# Reshaping a nanobody against a ribosome hibernation promoting factor

A lone leucine sat among the charged side chains of a helix in the target, a ribosome hibernation promoting factor from Planctomycetota. That helix and a neighbouring strand formed most of the site faced by a 119-residue nanobody. Every structure and effect on binding described here came from computation rather than experiment.

Target sequence: MRVQITAKHVDMTDEIRDYAEERGEKLGRFYDRITAVDVVLTRDGNDYGAEMICHGTRGQKLMAKLSHEDLFAAIDLVTDKMERQVTKLKEKVRGHHARETPKLSAGVELPSPDQEQYGEDWL

Starting nanobody: QVQLVESGGGLVQPGGSLRLSCAASGSTSNIVMWGWYRQAPGEQRESVASMLIYGSINYADSVKGRFTISRDNAKNTVALQMNSLKPEDTAVYYCHAANEIGDRAKSYWGQGTQVTVSS

Modelled complex:
């Protein structure tokens, strides 16, 4: 899985890059059908924006976006928002509650490769 | 429309402990983040600890292992347990909360509570 960080009007330091990269990598550990994560950091006045785009194995994508006056908080919040979207998608596809979907430990259950019909949907 | 009130600050010796508390009132149902910031004289305000409502807790490197953020949803409060305090922890501590409104997490701040660590 690949994580790419892009900045627009944000001074990209090693600290910022590492922080955003760690959060993007967290998503890959959360869901193994994610092949790439793009994080775009922006600044508009006193606010920082964070946008996260997750790319699936079949070219699908999910997007989350949030702004906050603290850049590190914006990164955390957008990551949490993306995790909520992924969790809801997993529950809808399986028709079950959390007991069977986000696997939490070593031996994370891979999403079934024989999922039925997908359009552009994940999985 | 979110009001935050901090308490629990004061004077303490190096190595001591304090527990800060923050009570929230108003429109609190859409809060997505709780946190504590601090500002020492002549310094910029910095994040100390944050808690996302569905996820992670984060700490500044300078306080990891010494400070603990916690939340009581029933009482609409957030707390910061501060152990092994050092003179460099001396600052005004601010409670923070953010509501998600569209694509923006709007910040709310308390008035601040002074923490002084000195012999």
């Amino acid at each position: 899985m690949r994580v790419q960080i892009t900045a627009k009007h944000v001074d990209m330091t090693d600290e910022i890059r590492d922080y955003a990269e760690e959060r993007g990598e967290k998503l890959g550990r959360f869901y193994d059908r994610i092949t790439a994560v793009d994080v775009v950091l922006t600044r508009d006045g006193n606010d920082y924006g964070a946008e996260m785009i997750c790319h699936g194995t079949r070219g699908q994508k999910l997007m989350a976006k949030l702004s906050h006056e603290d850049l590190f908080a914006a990164i955390d919040l957008v990551t949490d928002k993306m995790e909520r979207q992924v969790t809801k998608l997993k529950e809808k596809v399986r028709g079950h509650h959390a007991r069977e979907t986000p696997k939490l430990s070593a031996g994370v259950e891979l999403p079934s490769p024989d999922q039925e019909q997908y359009g552009e949907d994940w999985l | 429309q979110v009001q935050l009130v901090e308490s629990g600050g004061g004077l303490v010796q190096p190595g001591g402990s304090l527990r800060l508390s923050c009570a929230a009132s108003g429109s609190t149902s859409n809060i997505v983040m709780w946190g504590w910031y601090r500002q020492a004289p002549g310094e910029q305000r910095e994040s100390v600890a944050s808690m996302l409502i569905y996820g992670s807790i984060n700490y500044a490197d300078s306080v990891k292992g010494r400070f603990t953020i916690s939340r009581d949803n029933a009482k609409n409060t957030v707390a910061l347990q501060m152990n092994s305090l050092k003179p460099e922890d001396t600052a005004v501590y601010y409670c923070h909360a953010a509501n998600e409104i569209g694509d923006r997490a709007k910040s709310y701040w308390g008035q601040g509570t002074q923490v002084t660590v000195s012999s």

Numbering runs sequentially along each chain and follows no antibody scheme. In the starting model, the binder's V32 and M33 in CDR1 and L52 in CDR2 rested on that leucine, target L77. In CDR3, the backbones of D103 and A105 hydrogen-bonded to the backbone of target S67, while E100 formed salt bridges with target K81 and R84. This design was the first running best.

## 1. I53L

The predicted outcome for I53L, compared with the running best, was a wash. In CDR2, I53 had no lasting contact with the target, whereas leucine lay against target R84. Binder Y54 gained a backbone hydrogen bond to target D80, but the binder's Y37 and S107 lost their bonds to target D70 and E69. Such gains and losses may have cancelled, and the change was not kept.

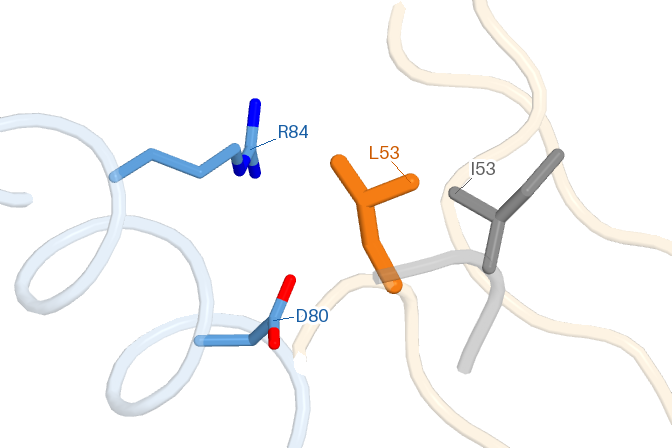
I53L beside target D80 and R84, with the old side chain in gray, the new one in orange and target residues in blue. Each close-up shows one of several predicted models, with close polar atoms joined by dashes; the text counts only contacts that most of the models share.

## 2. V32E+M33K+L52Y

The V32E+M33K+L52Y mutant was computed to be strongly detrimental. All three original side chains had touched target L77, and the mutant could not be placed reliably on the target. Two charges and a larger ring probably suited that nonpolar patch poorly, although no single change could be blamed. The starting design stayed.

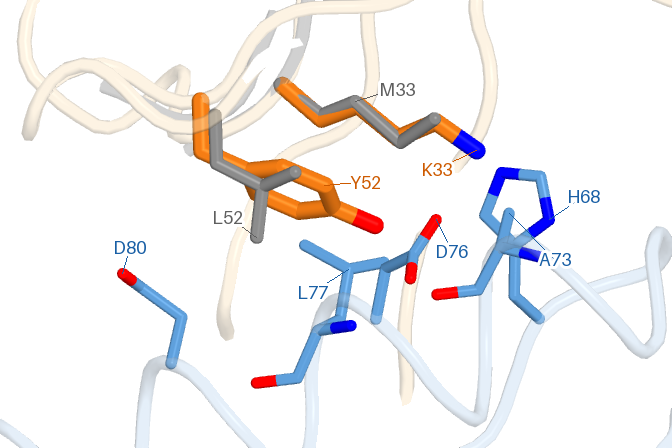
L52Y and M33K laid onto the earlier pose, near target A73, D76, L77 and D80.

## 3. D103E

When D103E was introduced into the running best, predicted binding held steady. The longer acid in CDR3 still lay against target K65 and paired its backbone with that of target S67. It lost a further hydrogen bond to S67 and the salt bridge to target K81, which suggested that neither was essential. The change was left behind.

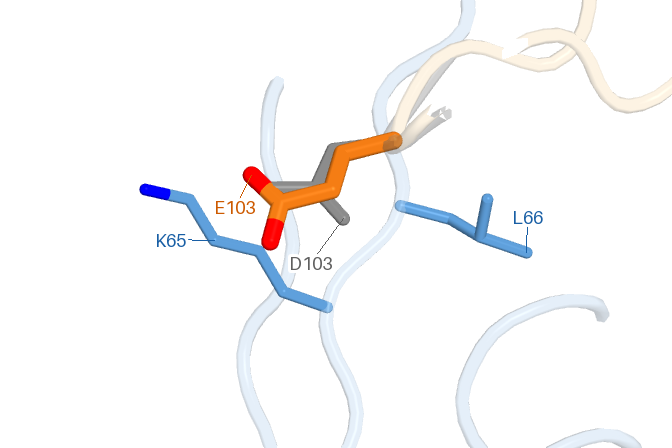
D103E near target K65 and L66, with the old binder laid onto the new pose.

## 4. S107E

As a variant of the running best, S107E was predicted to be a far weaker binder. This CDR3 serine had hydrogen-bonded to target H68 and E69. Glutamate gave no dependable model of the complex, plausibly because it brought a longer, negative side chain up to the acidic E69. Serine was retained.

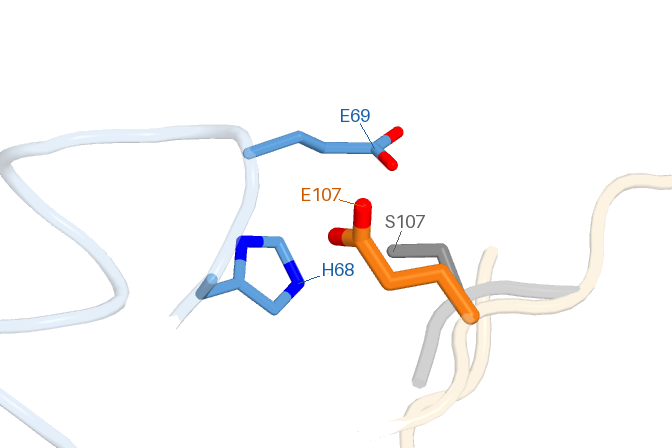
S107E superimposed on the earlier pose, beside target H68 and E69.

## 5. G102F+R104P

The G102F+R104P mutant's modelled engagement with the target faded sharply. In CDR3, G102 had only grazed target L66 and K81, while R104 had formed a salt bridge with target D47. No trustworthy arrangement emerged for the mutant, and it was dropped. Proline removed a charge and may have distorted the stretch paired with target S67, but replacing a flexible glycine with a bulky ring could also have been responsible.

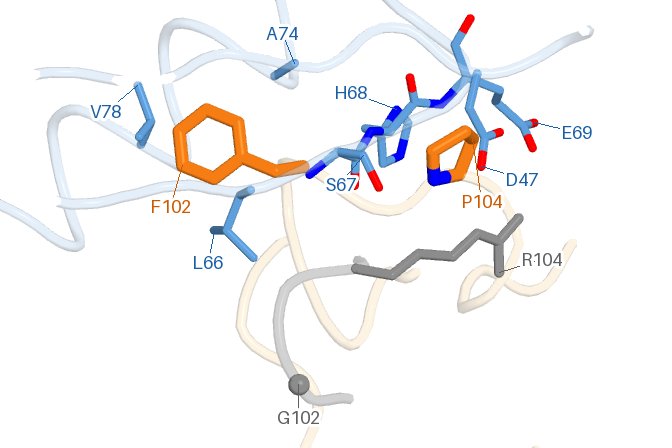
G102F and R104P laid onto the earlier pose, near target D47, L66, S67 and H68.

## 6. Y54K+R104Y

For Y54K+R104Y, the computed comparison with the running best came out about even. Lysine in CDR2 kept the tyrosine's contact with target R84 and also reached target D80. In CDR3, Y104 exchanged the salt bridge to target D47 for packing against target D47 and S67. That bridge therefore seemed replaceable, at least in this combination. Neither change was carried forward.

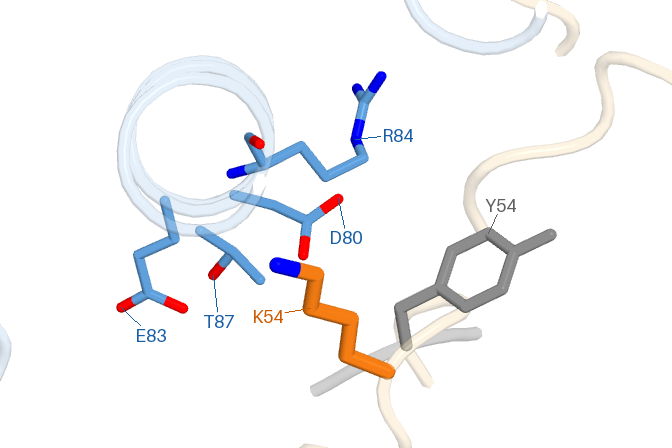
Y54K with target D80, E83, R84 and T87.

## 7. Y54A+I57T+D103E

The computed verdict on Y54A+I57T+D103E was beneficial, and this mutant became the running best. Where Y54 had leaned on target R84, A54 made a backbone hydrogen bond to target D80, and binder I53 now rested on R84. Position 57 in CDR2 had no consistent contact before or after. E103 kept its hold on target K65 and S67 but lacked the salt bridge to target K81.

Since D103E alone had been neutral, one reading was that removing the tyrosine ring let CDR2 settle against the helix. Y54A was never tested alone, however, so the gain belonged to the three changes together.

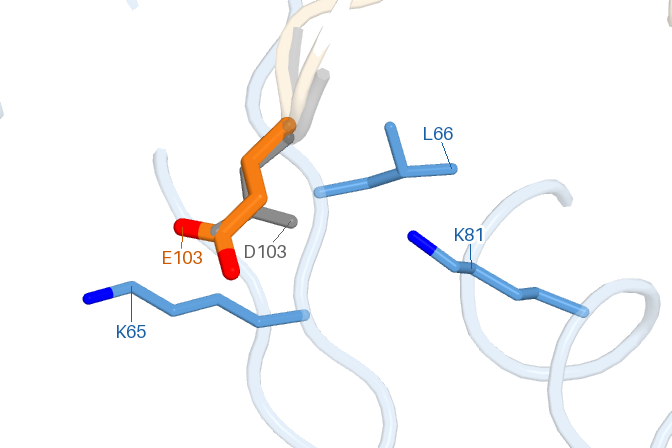
D103E with target K65, L66 and K81.

## 8. L52D+E100K

When L52D+E100K entered the running best, predicted binding declined steeply. Binder L52 had packed against target D76 and D80, and E100 had formed salt bridges with target K81 and R84. The mutant found no convincing position and was discarded. Repulsion was a likely cause, since one change put an acid beside acids and the other a base beside bases.

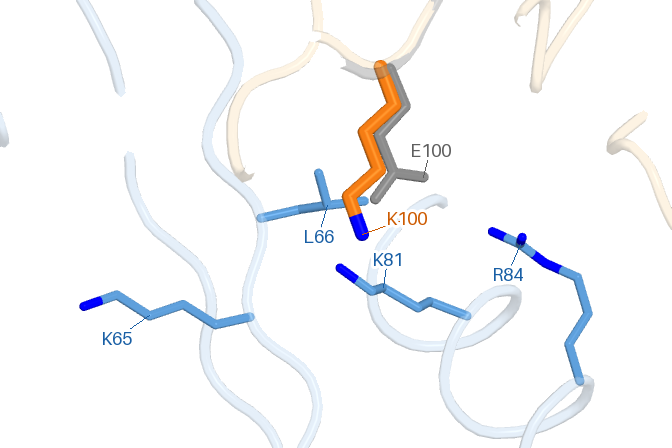
E100K superimposed on the earlier pose, near target K65, L66, K81 and R84.

## 9. I53L

As a variant of the updated running best, I53L was predicted to be a stronger binder, and it was kept. Isoleucine already touched target R84. Leucine preserved that contact and added a backbone hydrogen bond to target D80, perhaps because branching farther from the main chain let the loop adjust.

The same change had made little difference in the starting design. Its value thus depended on the surrounding sequence, possibly on having alanine next door instead of tyrosine.

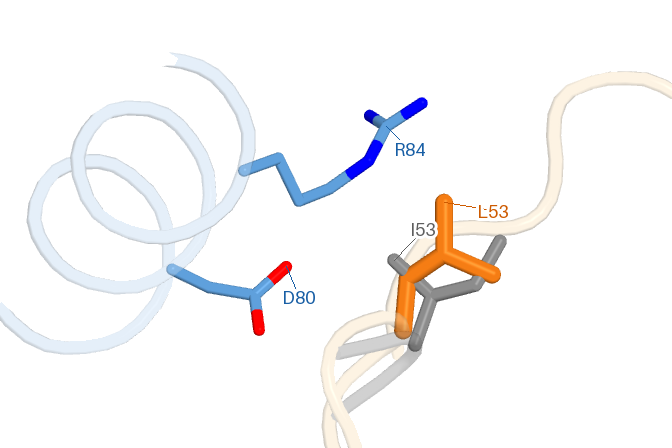
I53L next to target D80 and R84.

## 10. V32H+L53R+A105L

The V32H+L53R+A105L mutant's expected engagement with the target fell greatly. Binder V32 had touched target L77, L53 had met target D80 and R84, and A105 had paired with the backbone of target S67. With no reliable structure for the mutant, the reasons remained conjecture. Histidine may have fitted poorly against L77, arginine may have been repelled by R84, or leucine may have crowded the strand pairing. None was kept.

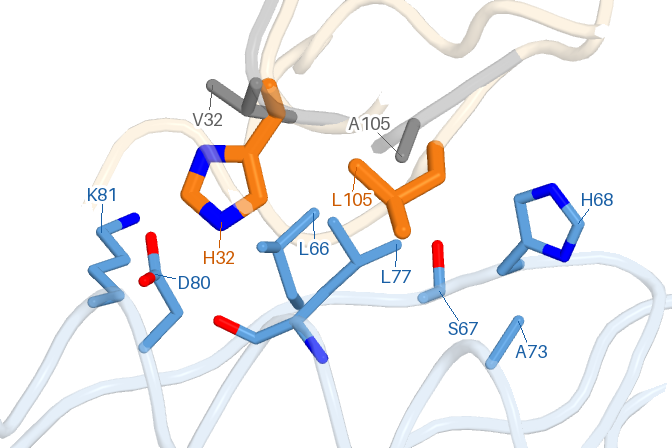
A105L and V32H laid onto the earlier pose, near target L66, S67, H68 and L77.

## 11. A98V+G102N

The predicted outcome for A98V+G102N, against the running best, was a gain, and both CDR3 changes were carried forward. A98 had made no regular contact, but the larger valine reached target L77. Position 102 lacked a stable contact as either glycine or asparagine. Binder E100 and A105 gained packing on target K81 and H68, respectively, while N58 lost its hydrogen bonds to target R23 and D76.

Fuller burial of L77 was a reasonable explanation, although N102 could have contributed by shaping the loop.

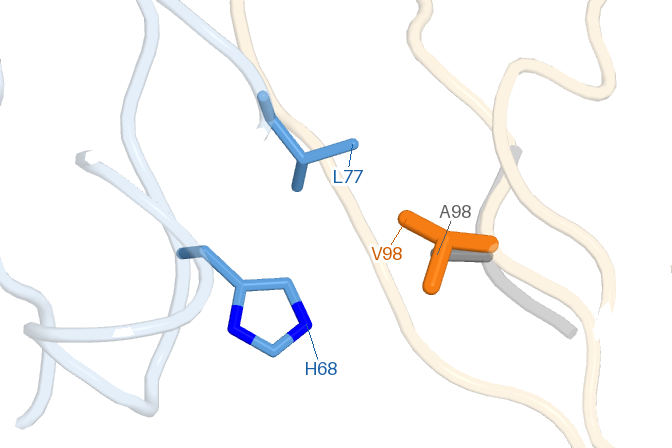
A98V with target H68 and L77.

## 12. A54K+E103W

A54K+E103W was computed to be highly detrimental and was set aside. K54 formed a salt bridge with target E83 but also came close to the like charge of target K26. The backbone hydrogen bonds from binder positions 53 and 54 to target D80 disappeared, as did the bond from binder S56 to K26. W103 kept the glutamate's contacts with target K65 and S67.

The visible damage therefore lay in CDR2, though the tryptophan could not be cleared. A new salt bridge did not guarantee a better design.

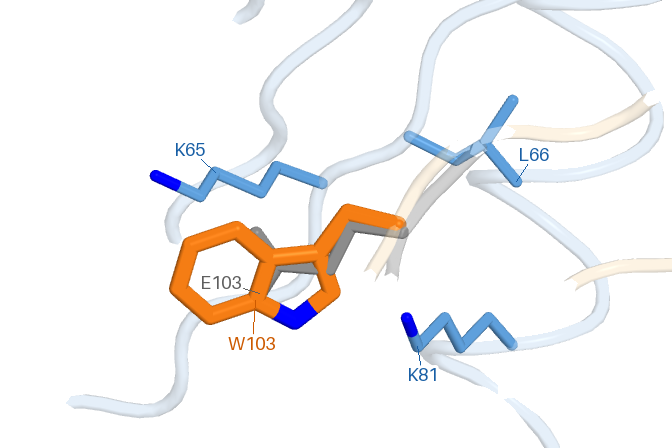
E103W with target K65, L66 and K81.

## 13. A54Y+S56T+E103D

With A54Y+S56T+E103D introduced into the running best, modelled binding dropped heavily. Y54 returned to packing on target R84 and gave up the backbone bond to target D80. Nearby in CDR2, T56 merely brushed target K26 and E83, whereas serine had hydrogen-bonded to K26. D103 recovered its salt bridge to target K81, yet the lost CDR2 bonds appeared to matter more. The running best stood.

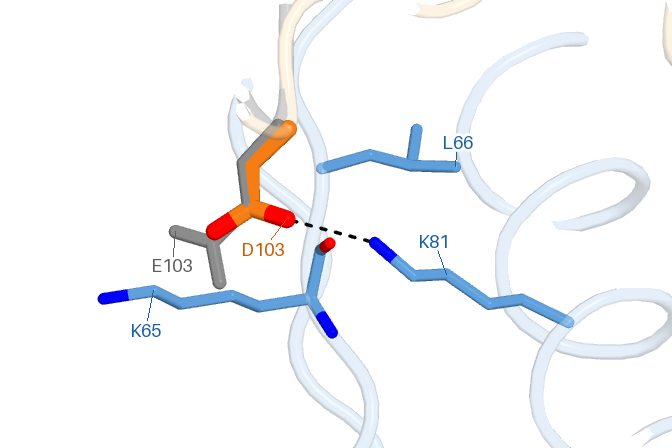
E103D beside target K65, L66 and K81.

## 14. A54G

A54G was predicted to bind about as well as the running best. Glycine preserved the backbone hydrogen bond to target D80, although binder L53 lost its own. The alanine methyl thus seemed to add little, consistent with this position working mainly through its main chain. Alanine stayed.

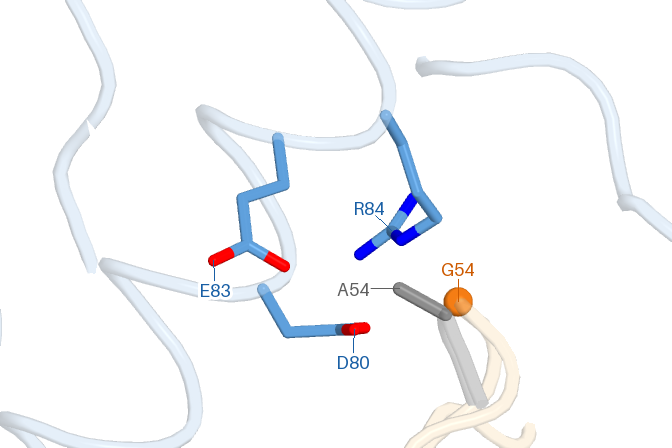
A54G with target D80, E83 and R84.

## 15. V98T

The V98T mutant's predicted engagement with the target remained steady. Threonine has nearly the shape of valine, with a hydroxyl replacing a methyl, and it too rested on target L77. Filling the space may have mattered more here than being wholly nonpolar. Valine was retained.

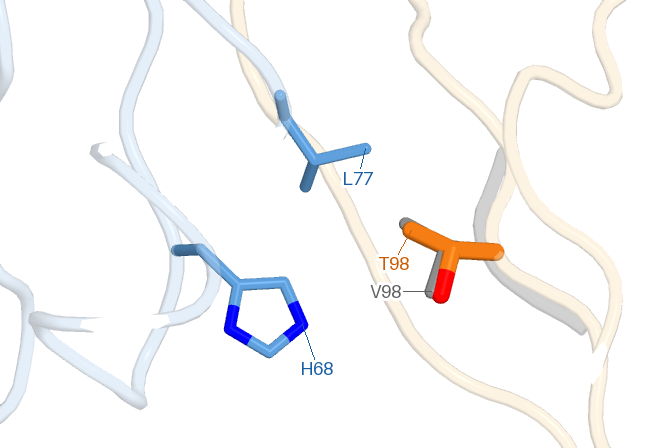
V98T beside target H68 and L77.

## The resulting design

The overall best carried I53L+Y54A+I57T+A98V+G102N+D103E. It was predicted to bind far better than the starting design, and its interface was modelled with confidence.

Final sequence: QVQLVESGGGLVQPGGSLRLSCAASGSTSNIVMWGWYRQAPGEQRESVASMLLAGSTNYADSVKGRFTISRDNAKNTVALQMNSLKPEDTAVYYCHAVNEINERAKSYWGQGTQVTVSS

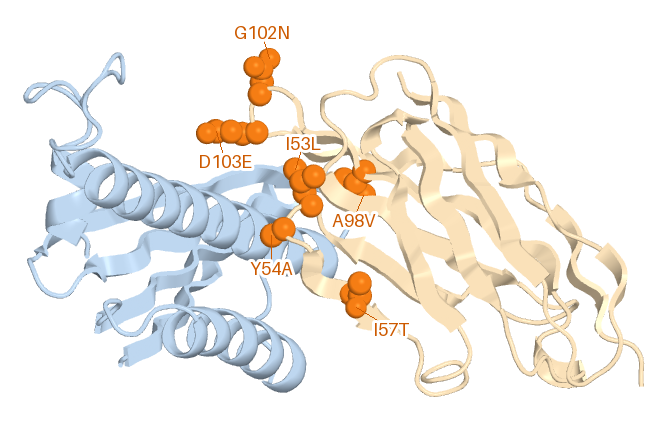
The whole final complex, with the target in pale blue, the binder in pale orange and side chains that differ from the start as orange spheres.

## What this target wants from a binder

The predictions favored uncharged cover over target L77, supplied by binder V32, M33 and a valine or threonine at 98. Along the same helix, they favored leucines at binder positions 52 and 53 and a small residue at 54, with the CDR2 backbone bonded to target D80 and binder S56 to target K26.

In CDR3, the favored designs paired the backbones of positions 103 and 105 with target S67, held E100 against target K81, and bonded S107 to target H68. Binder position 103 accepted either acid in the starting design, and 104 tolerated tyrosine in one combination.

The predictions disfavored glutamate at binder position 107. On the less certain evidence of combined changes, they also argued against charges around target L77, like charges facing each other, and bulk or proline in the tight CDR3 stretch at 102 to 105, apart from that tyrosine. The same held for larger side chains at 54 and 56 that cost CDR2 its hydrogen bonds.